# Fitting a helical minibinder to FlgB

The target was FlgB, a protein of the rod in the bacterial flagellar basal body.

Target sequence: MDKSIKILEKVMDICTYRQKILASNIANADTPNYKAKDINFQEELKKAAESHNAEYKVIEAPTTMPNRDGNTVNIEVEMTKLAETMLMYNGATQLFSTRIRMLKDAIKGGR

Starting minibinder, 64 residues: MKTEKEIEEDKQAMRDVALILLVVANILEDMADNITKNPDVKKYYYMKVKQHRKVAKELLEEAS

The two are predicted to dock like this:
């Protein structure tokens, strides 16, 4: 019960962190020599399920071959990653709300 | 050394993560099938659908 709430909060935190990275990639799509960055989303989710307290590991994650300017950002793929992350965040938020409601019902005798 | 209660809480956390992955996979598959026209986006979505379903299956097996 308590761990399920904590894991869902962690999933929301992972998603928020990733959104900031993806927004930075998009803002730098025209920046010479900029390398698209990401986190290993699946690895961070597994660590959250196992209750690890690890910092997020930011990696280079090119979404296109380097152009003439050395930039590896494909804006359409970055936007796709952002949409995926927002869906993950929404799913975690909904389950979090459900778990909070179940906890309140258990305290009140199942209401 | 984990207690029986701690083991069951770990299993519930695995089920919660798996549920998120399965729901997201279903949405991405629907978007890839019915909404997006861009082949690079379709390719990314189908790759993620397969990956999310694989990880979710592994988590559910571990939680069983």
């Amino acid at each position: 019960m308590d761990k399920s709430i904590k894991i869902l909060e962690k999933v929301m935190d992972i998603c928020t962190y990733r959104q900031k990275i993806l927004a930075s990639n998009i803002a730098n799509a025209d920046t010479p020599n900029y390398k698209a960055k990401d986190i290993n989303f699946q690895e961070e989710l597994k660590k959250a399920a196992e209750s690890h307290n690890a910092e997020y590991k930011v990696i280079e994650a090119p979404t296109t071959m380097p152009n003439r300017d050395g930039n590896t950002v494909n804006i359409e793929v970055e936007m796709t990653k952002l949409a995926e992350t927002m869906l993950m965040y929404n799913g975690a938020t909904q389950l979090f709300s459900t778990r909070i409601r179940m906890l309140k019902d258990a305290i009140k005798g199942g209401r | 050394m984990k207690t029986e209660k701690e083991i069951e809480e770990d299993k519930q956390a695995m089920r919660d993560v798996a549920l998120i992955l399965l729901v997201v996979a279903n949405i991405l598959e629907d978007m890839a099938d019915n909404i997006t026209k861009n082949p690079d986006v379709k390719k990314y979505y189908y790759m993620k659908v397969k990956q999310h379903r694989k990880v979710a299956k592994e988590l559910l097996e571990e939680a069983s």

The site on FlgB was mostly helical. It included a nonpolar patch formed by Leu87, Met88, Gly91, Ala92 and Leu95, a more polar stretch from Asn74 to Glu84, and the charged side chains of Lys3 and Arg99. The binder faced this surface with two helices.

All structures and binding outcomes here were computed, and none was measured experimentally. At each step, substitutions were made in the best design so far, called the incumbent, and the variant was compared with it. Substituted residues always belong to the binder.

## 1. Tyr45 to Leu and His52 to Phe

Both positions lay in the binder's second helix. Tyr45 rested on target Thr80, while His52 hydrogen-bonded to target Glu84 and touched Met88. Upon substitution, the complex was predicted to form far more readily, and the variant became the incumbent.

Leu45 still met Thr80, and Phe52 lay against Glu84 and Met88 without the hydrogen bond. The backbone of binder Ala13 gained a hydrogen bond to target Ser4. A nonpolar ring may have suited Met88 better, although neither substitution was tested alone.

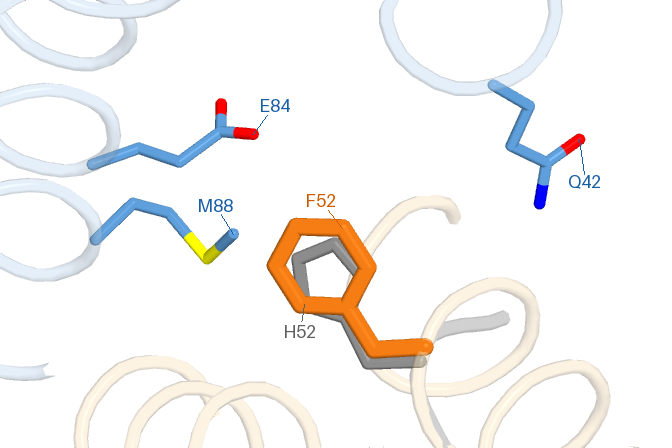
His52 to Phe beside target Gln42, Glu84 and Met88, with the old side chain gray, the new one orange and target residues blue. Only one of the repeated predictions is pictured each time, with dashes for its possible hydrogen bonds; a bond that most other predictions lack is treated as absent in the text.

## 2. Glu9 to Lys and Leu21 to Ile

In the first helix, Glu9 grazed target Met1, Lys3 and Ser4, and Leu21 leaned on Met88. According to the prediction, the variant bound much worse than the incumbent, and it was dropped.

Lys9 found no lasting partner, while Ile21 kept Met88. Binder Ala13 and Tyr44 lost their packing against target Ile7 and Glu84, respectively. Repulsion from Lys3, or the different branching of isoleucine, could have disturbed the fit.

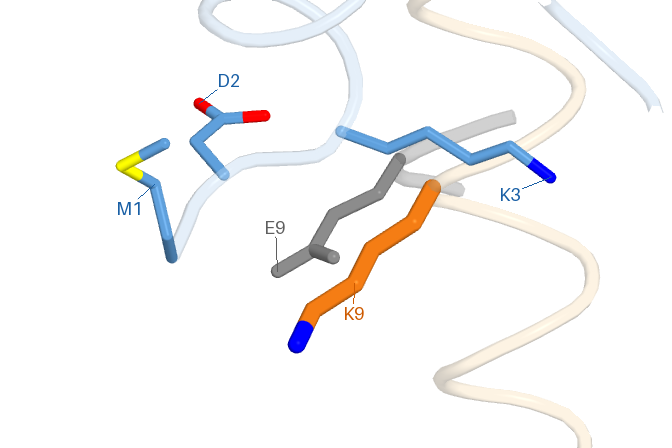
Glu9 to Lys, with target Met1, Asp2 and Lys3.

## 3. Asp10 to Gly and Val41 to Leu

Asp10, in the first helix, formed a salt bridge with target Lys3. Val41, in the second, sat against target Glu76, Val77 and Thr80. Due to these substitutions, the modelled interaction was severely undermined, and the incumbent stayed.

The variant could not be placed reliably on FlgB, so its contacts were unknown. Glycine removes the charge and tends to weaken helices, and leucine needs more room than valine; either might have mattered.

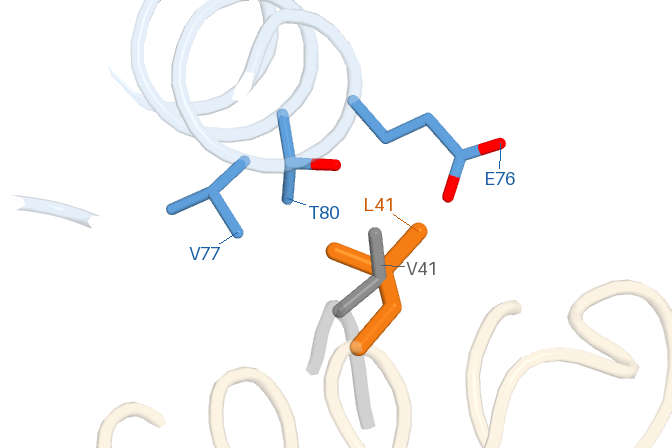
Val41 to Leu, with target Glu76, Val77 and Thr80.

## 4. Ile27 to Val and Asp40 to Ile

Ile27, in the first helix, touched target Leu87, and Asp40, early in the second, hydrogen-bonded to target Asn74. As a result of the substitutions, predicted affinity was lost, and neither was kept.

Val27 still reached Leu87, but Ile40 only brushed Asn74 and Val77. Along the second helix, binder Val41 lost its packing on target Val77, Tyr44 on Glu84, and Val55 on Gln42. A nonpolar residue at this polar edge may have shifted the helix, though the smaller Val27 could also have contributed.

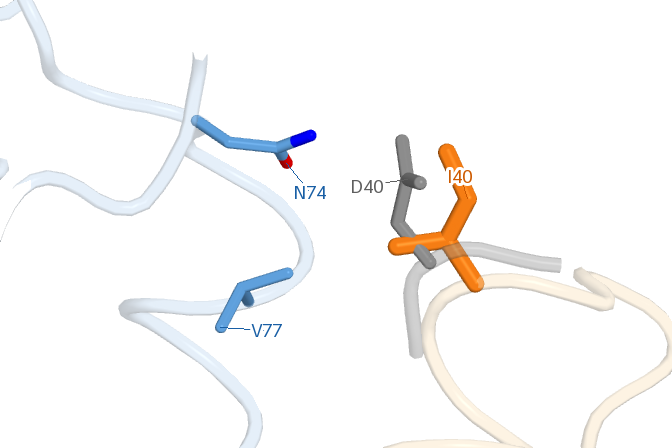
Asp40 to Ile, with target Asn74 and Val77.

## 5. Ala13 to Val and Asn38 to Asp

Ala13, in the first helix, nestled against target Lys3 and Ile7, its backbone bonded to Ser4. Asn38, in the connecting loop, skimmed target Glu76. The short version for this pair: likely worse binding in the model, so the incumbent remained.

Val13 kept Lys3 and Ile7 but lost the backbone hydrogen bond, and binder Val55 left target Gln42. Asp38 stayed at the fringe of Glu76. Plausible costs were the neighboring negative charges and valine's poorer fit to a helix.

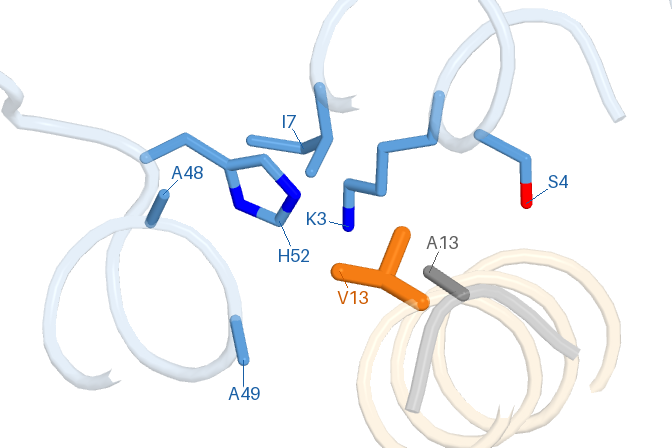
Ala13 to Val, with target Lys3, Ser4, Ile7, Ala48, Ala49 and His52.

## 6. Ile20 to Arg and Asp40 to Gln

Ile20, midway along the first helix, covered target Met88, Gly91, Ala92 and Leu95, while Asp40 bonded to Asn74. With these substitutions, the binder was predicted to hold the target far less firmly, and both were discarded.

No trustworthy binding arrangement emerged. The likeliest inference is that a long, charged arginine did not suit the nonpolar patch, although its effect was not separated from that of Gln40.

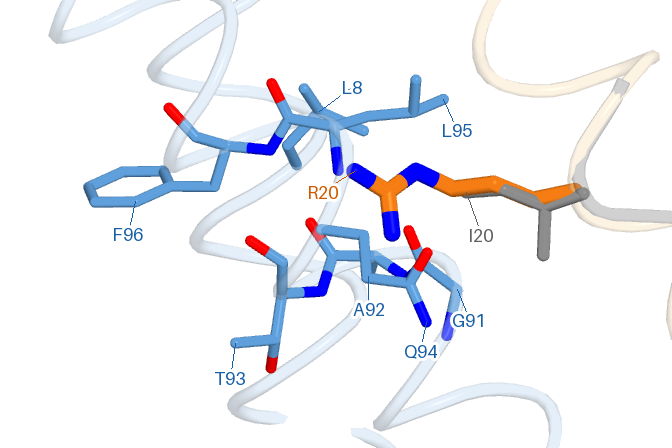
Ile20 to Arg, with the variant laid onto the earlier design's pose, near target Leu8, Gly91, Ala92 and Leu95.

## 7. Asp10 to Glu and Asp40 to Glu

Asp10 paired with target Lys3 and Asp40 with target Asn74; each substitution added a methylene group. Upon this lengthening, the modelled complex formed about as readily, and the incumbent was retained.

Glu10 kept the salt bridge and also packed against Lys3, whereas Glu40 only grazed Asn74 and Val77. Binder Asn38 gained a hydrogen bond to target Glu76, and Ala13 lost its bond to target Ser4. With the charges preserved, the lost hydrogen bonds were apparently dispensable or compensated.

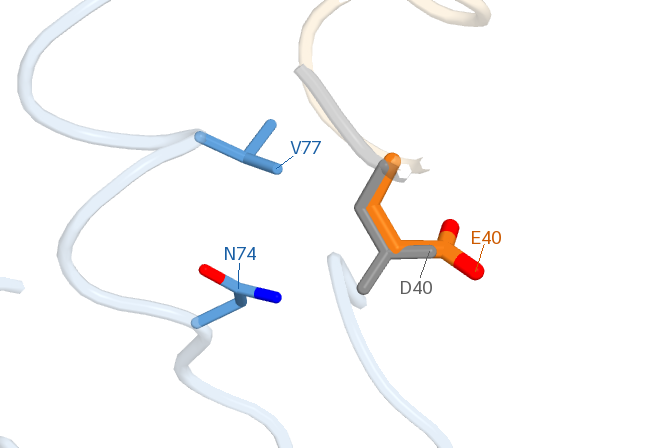
Asp40 to Glu, with target Asn74 and Val77.

## 8. Leu28 to Met and Leu45 to Arg

Leu28, in the first helix, lay against target Glu84, and Leu45 against Thr80. According to the prediction, this variant bound worse than the incumbent, and it was set aside.

Both new side chains kept those partners. Binder Asn38 gained a hydrogen bond to target Glu76, while Ala13 lost touch with target Ile7. These contacts did not clearly explain the decline.

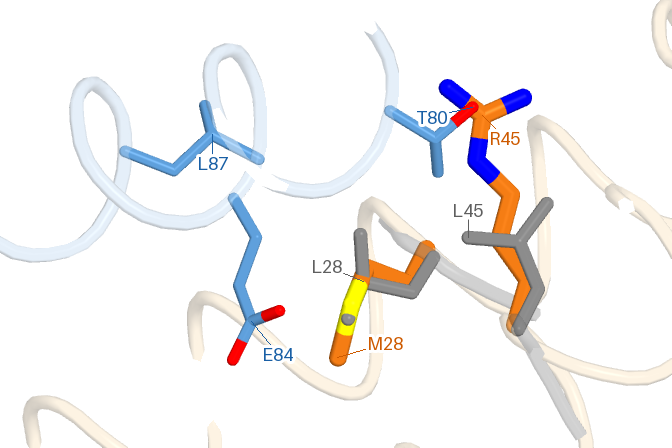
Leu28 to Met and Leu45 to Arg, with target Thr80, Glu84 and Leu87.

## 9. Asp16 to Gly and Val55 to Ile

Asp16, in the first helix, formed a salt bridge with target Arg99 and touched Leu95. Val55, in the second, met target Gln42. Due to these substitutions, the computed interaction was greatly undermined, and neither went forward.

Gly16 lost the salt bridge and scarcely reached Leu95, while Ile55 kept Gln42. Binder Ala13 lost its bond to target Ser4, though Asn38 gained one to target Glu76. Trading a charge pair for a flexible glycine seemed the more probable cause, but it was not isolated.

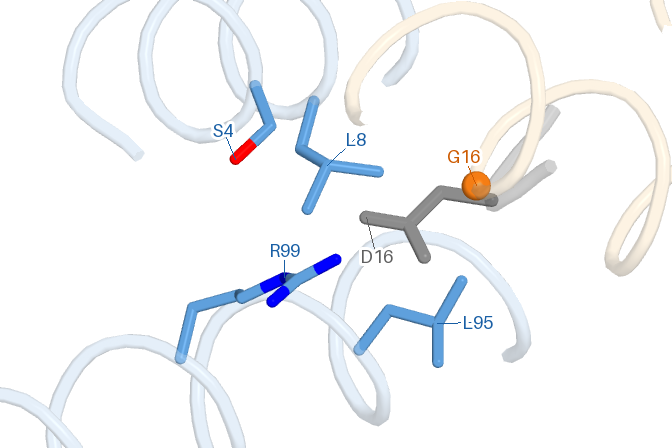
Asp16 to Gly, with target Ser4, Leu8, Leu95 and Arg99.

## 10. Glu9 to Phe and Ile20 to Leu

Glu9 lightly touched the target's N-terminus, and Ile20 spanned target Met88, Gly91, Ala92 and Leu95. As a result of these substitutions, predicted affinity fell, leaving the incumbent in place.

Phe9 merely brushed target Asp2. Leu20 kept Met88, Gly91 and Ala92, but both it and binder Leu19 lost Leu95. Either the reduced packing or an aromatic ring in polar surroundings might have been responsible.

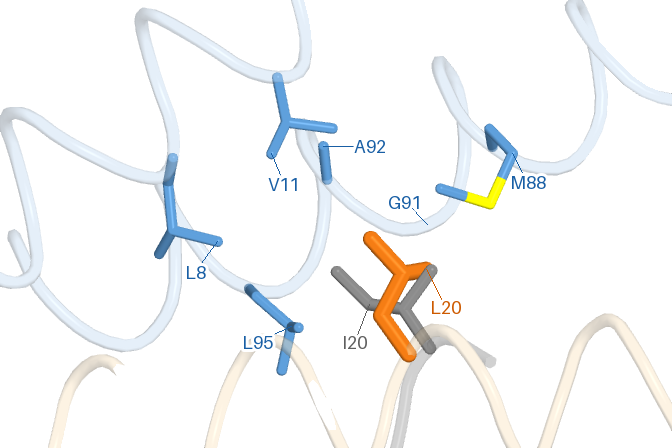
Ile20 to Leu, with target Leu8, Val11, Met88, Gly91, Ala92 and Leu95.

## 11. Ile20 to Leu and Asp33 to Lys

Ile20 occupied the same nonpolar patch, while Asp33, late in the first helix, had no stable contact with FlgB. The short version for this pair: likely better binding in the model. The variant became the incumbent.

Leu20 and binder Leu19 again lost Leu95, and Lys33 found no steady partner. Binder Asn38 bonded to target Glu76 and Gln51 met Gln42, while Ala13 and Phe52 lost target Ile7 and Glu84, respectively. Since Leu20 also appeared in step 10, the accompanying substitutions probably made the difference. Lys33 may have acted through overall charge or helix stability; its contacts offered no explanation.

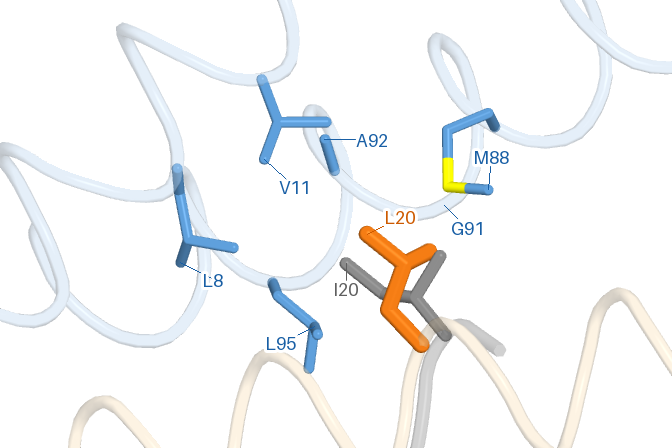
Ile20 to Leu, among target Leu8, Val11, Met88, Gly91, Ala92 and Leu95.

## 12. Ala13 to Pro and Leu28 to His

Ala13 touched target Lys3 and bonded through its backbone to Ser4, and Leu28 rested on target Glu84. With these substitutions, the modelled binder held the target less firmly, and they were not kept.

Pro13 met target Ser4, Ile5 and Leu8, and His28 added a hydrogen bond to Glu84. Binder Val17 gained target Leu8 and Val11, and Leu20 reached Leu95. However, binder Asp10 lost its salt bridge to Lys3, and Asp16 its hydrogen bond to Ser4. Proline may have distorted the helix at a cost the added contacts did not repay.

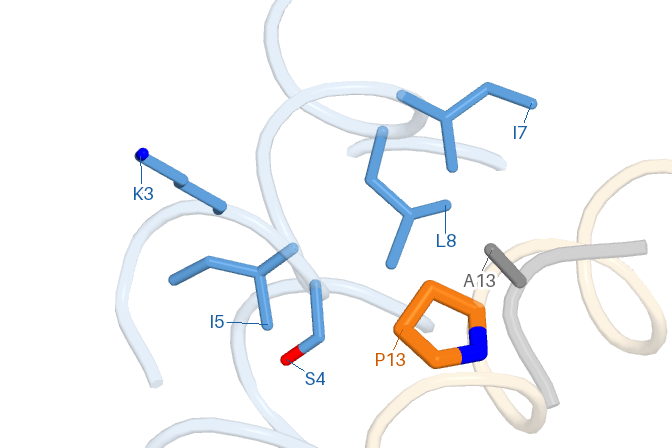
Ala13 to Pro, with target Lys3, Ser4, Ile5, Ile7 and Leu8.

## 13. Ala13 to Pro and Met31 to Asn

Ala13 engaged target Lys3 and Ser4, and Met31, late in the first helix, grazed target Leu87. Upon substitution, the complex was predicted to form far less readily, and the incumbent stood.

Pro13 touched Lys3 and Ser4 without the backbone hydrogen bond, and Asn31 had no lasting contact. Binder Asp10 lost its packing on Lys3. Proline's disruption of helices was again a suspect, as was replacing methionine with a short polar residue.

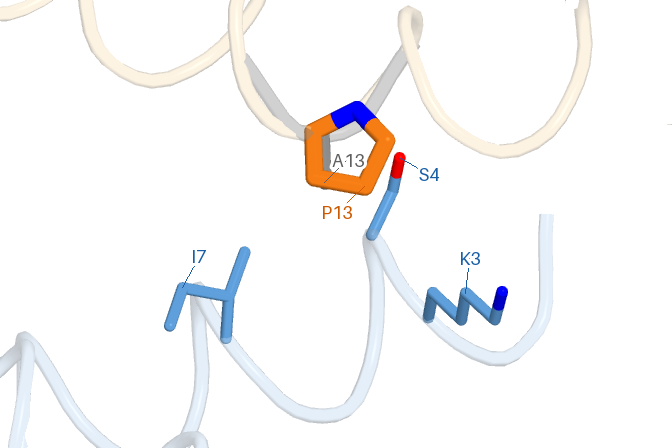
Ala13 to Pro, with target Lys3, Ser4 and Ile7.

## 14. Asn26 to Asp and Leu28 to His

Asn26, in the first helix, had no regular target partner, while Leu28 lay on target Glu84. According to the prediction, the variant bound much worse than the incumbent, and it was dropped.

Asp26 remained unengaged, and His28 both touched and hydrogen-bonded to Glu84. Some packing was gained elsewhere, but binder Ala13 and Asp16 lost their hydrogen bonds to target Ser4. These distant changes suggested that the first helix had shifted.

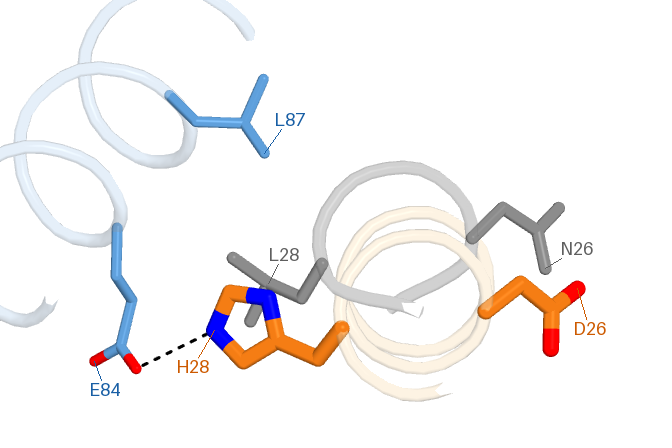
Leu28 to His and Asn26 to Asp, with target Glu84 and Leu87.

## 15. Leu19 to Ser and Leu28 to His

In the first helix, Leu19 skimmed target Leu95 and Leu28 met Glu84. Due to these substitutions, the predicted interaction was badly undermined, and the incumbent was unchanged.

Ser19 made no stable contact. His28 bonded to Glu84, but binder Lys48 lost its salt bridge and packing with that same residue, and Val24 lost target Leu87. Histidine may have competed with Lys48 here, while serine could have weakened the helix.

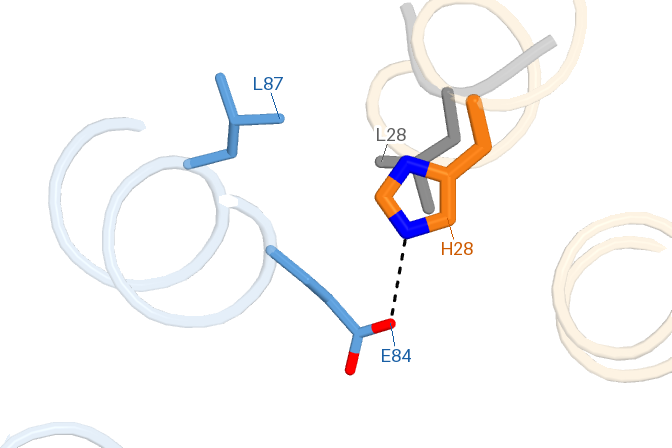
Leu28 to His, with target Glu84 and Leu87.

## 16. Val23 to Thr and Leu28 to His

Val23, in the first helix, made no consistent contact with FlgB, and Leu28 touched target Glu84. As a result of the substitutions, much predicted affinity was lost, and neither was kept.

Thr23 gained no partner, and His28 lay against Glu84 without a hydrogen bond. Binder Gln12 and Phe52 gained packing on target Arg99 and Glu84, respectively, so the contacts did not explain the loss. Every His28 variant had fared worse, which suggested a preference for leucine, although histidine was never tested alone.

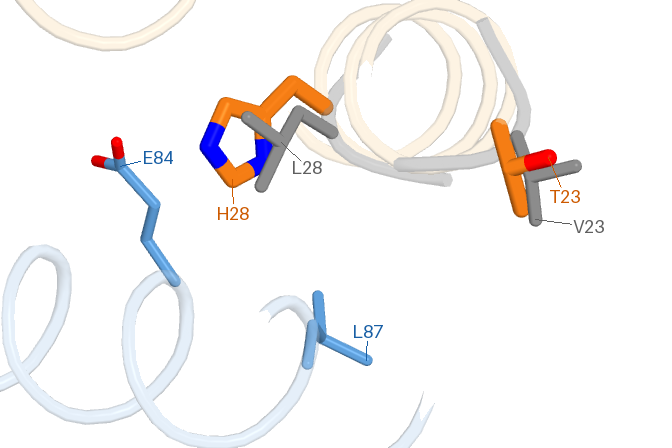
Leu28 to His and Val23 to Thr, with target Glu84 and Leu87.

## The final design and what FlgB wants

The best design came from step 11 and carried Ile20 to Leu, Asp33 to Lys, Tyr45 to Leu and His52 to Phe. It was predicted to bind far better than the start, with a confidently modelled interface.

Final sequence: MKTEKEIEEDKQAMRDVALLLLVVANILEDMAKNITKNPDVKKYLYMKVKQFRKVAKELLEEAS

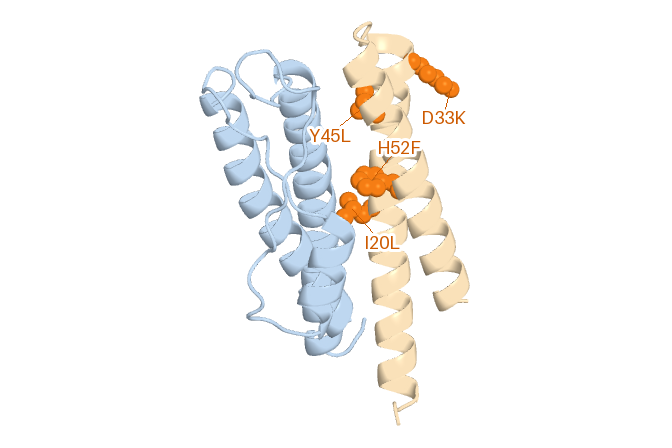
The final complex, with the target pale blue, the binder pale orange and the side chains that differ from the start as orange spheres.

The predictions favored a nonpolar binder face over target Leu87, Met88, Gly91 and Ala92, built from aliphatic Leu20, Leu21, Val24 and Ile27 and aromatic Phe52. Beside it, binder Val41, Tyr44 and Leu45 covered target Thr80. Target Glu84 was met by packing from Leu28, a hydrogen bond from Tyr44 and a salt bridge from Lys48.

They also favored acidic residues at binder positions 10 and 16, opposite target Lys3 and Arg99, a small alanine at 13, and polar residues at 38 and 40, near target Glu76 and Asn74.

Because substitutions came in pairs, the warnings remain inferences. The predictions disfavored variants with glycine or proline in the first helix, arginine at 20 or 45, histidine at 28, or lysine or phenylalanine at 9. They favored an intact helix, nonpolar packing and matched charges over simply adding contacts.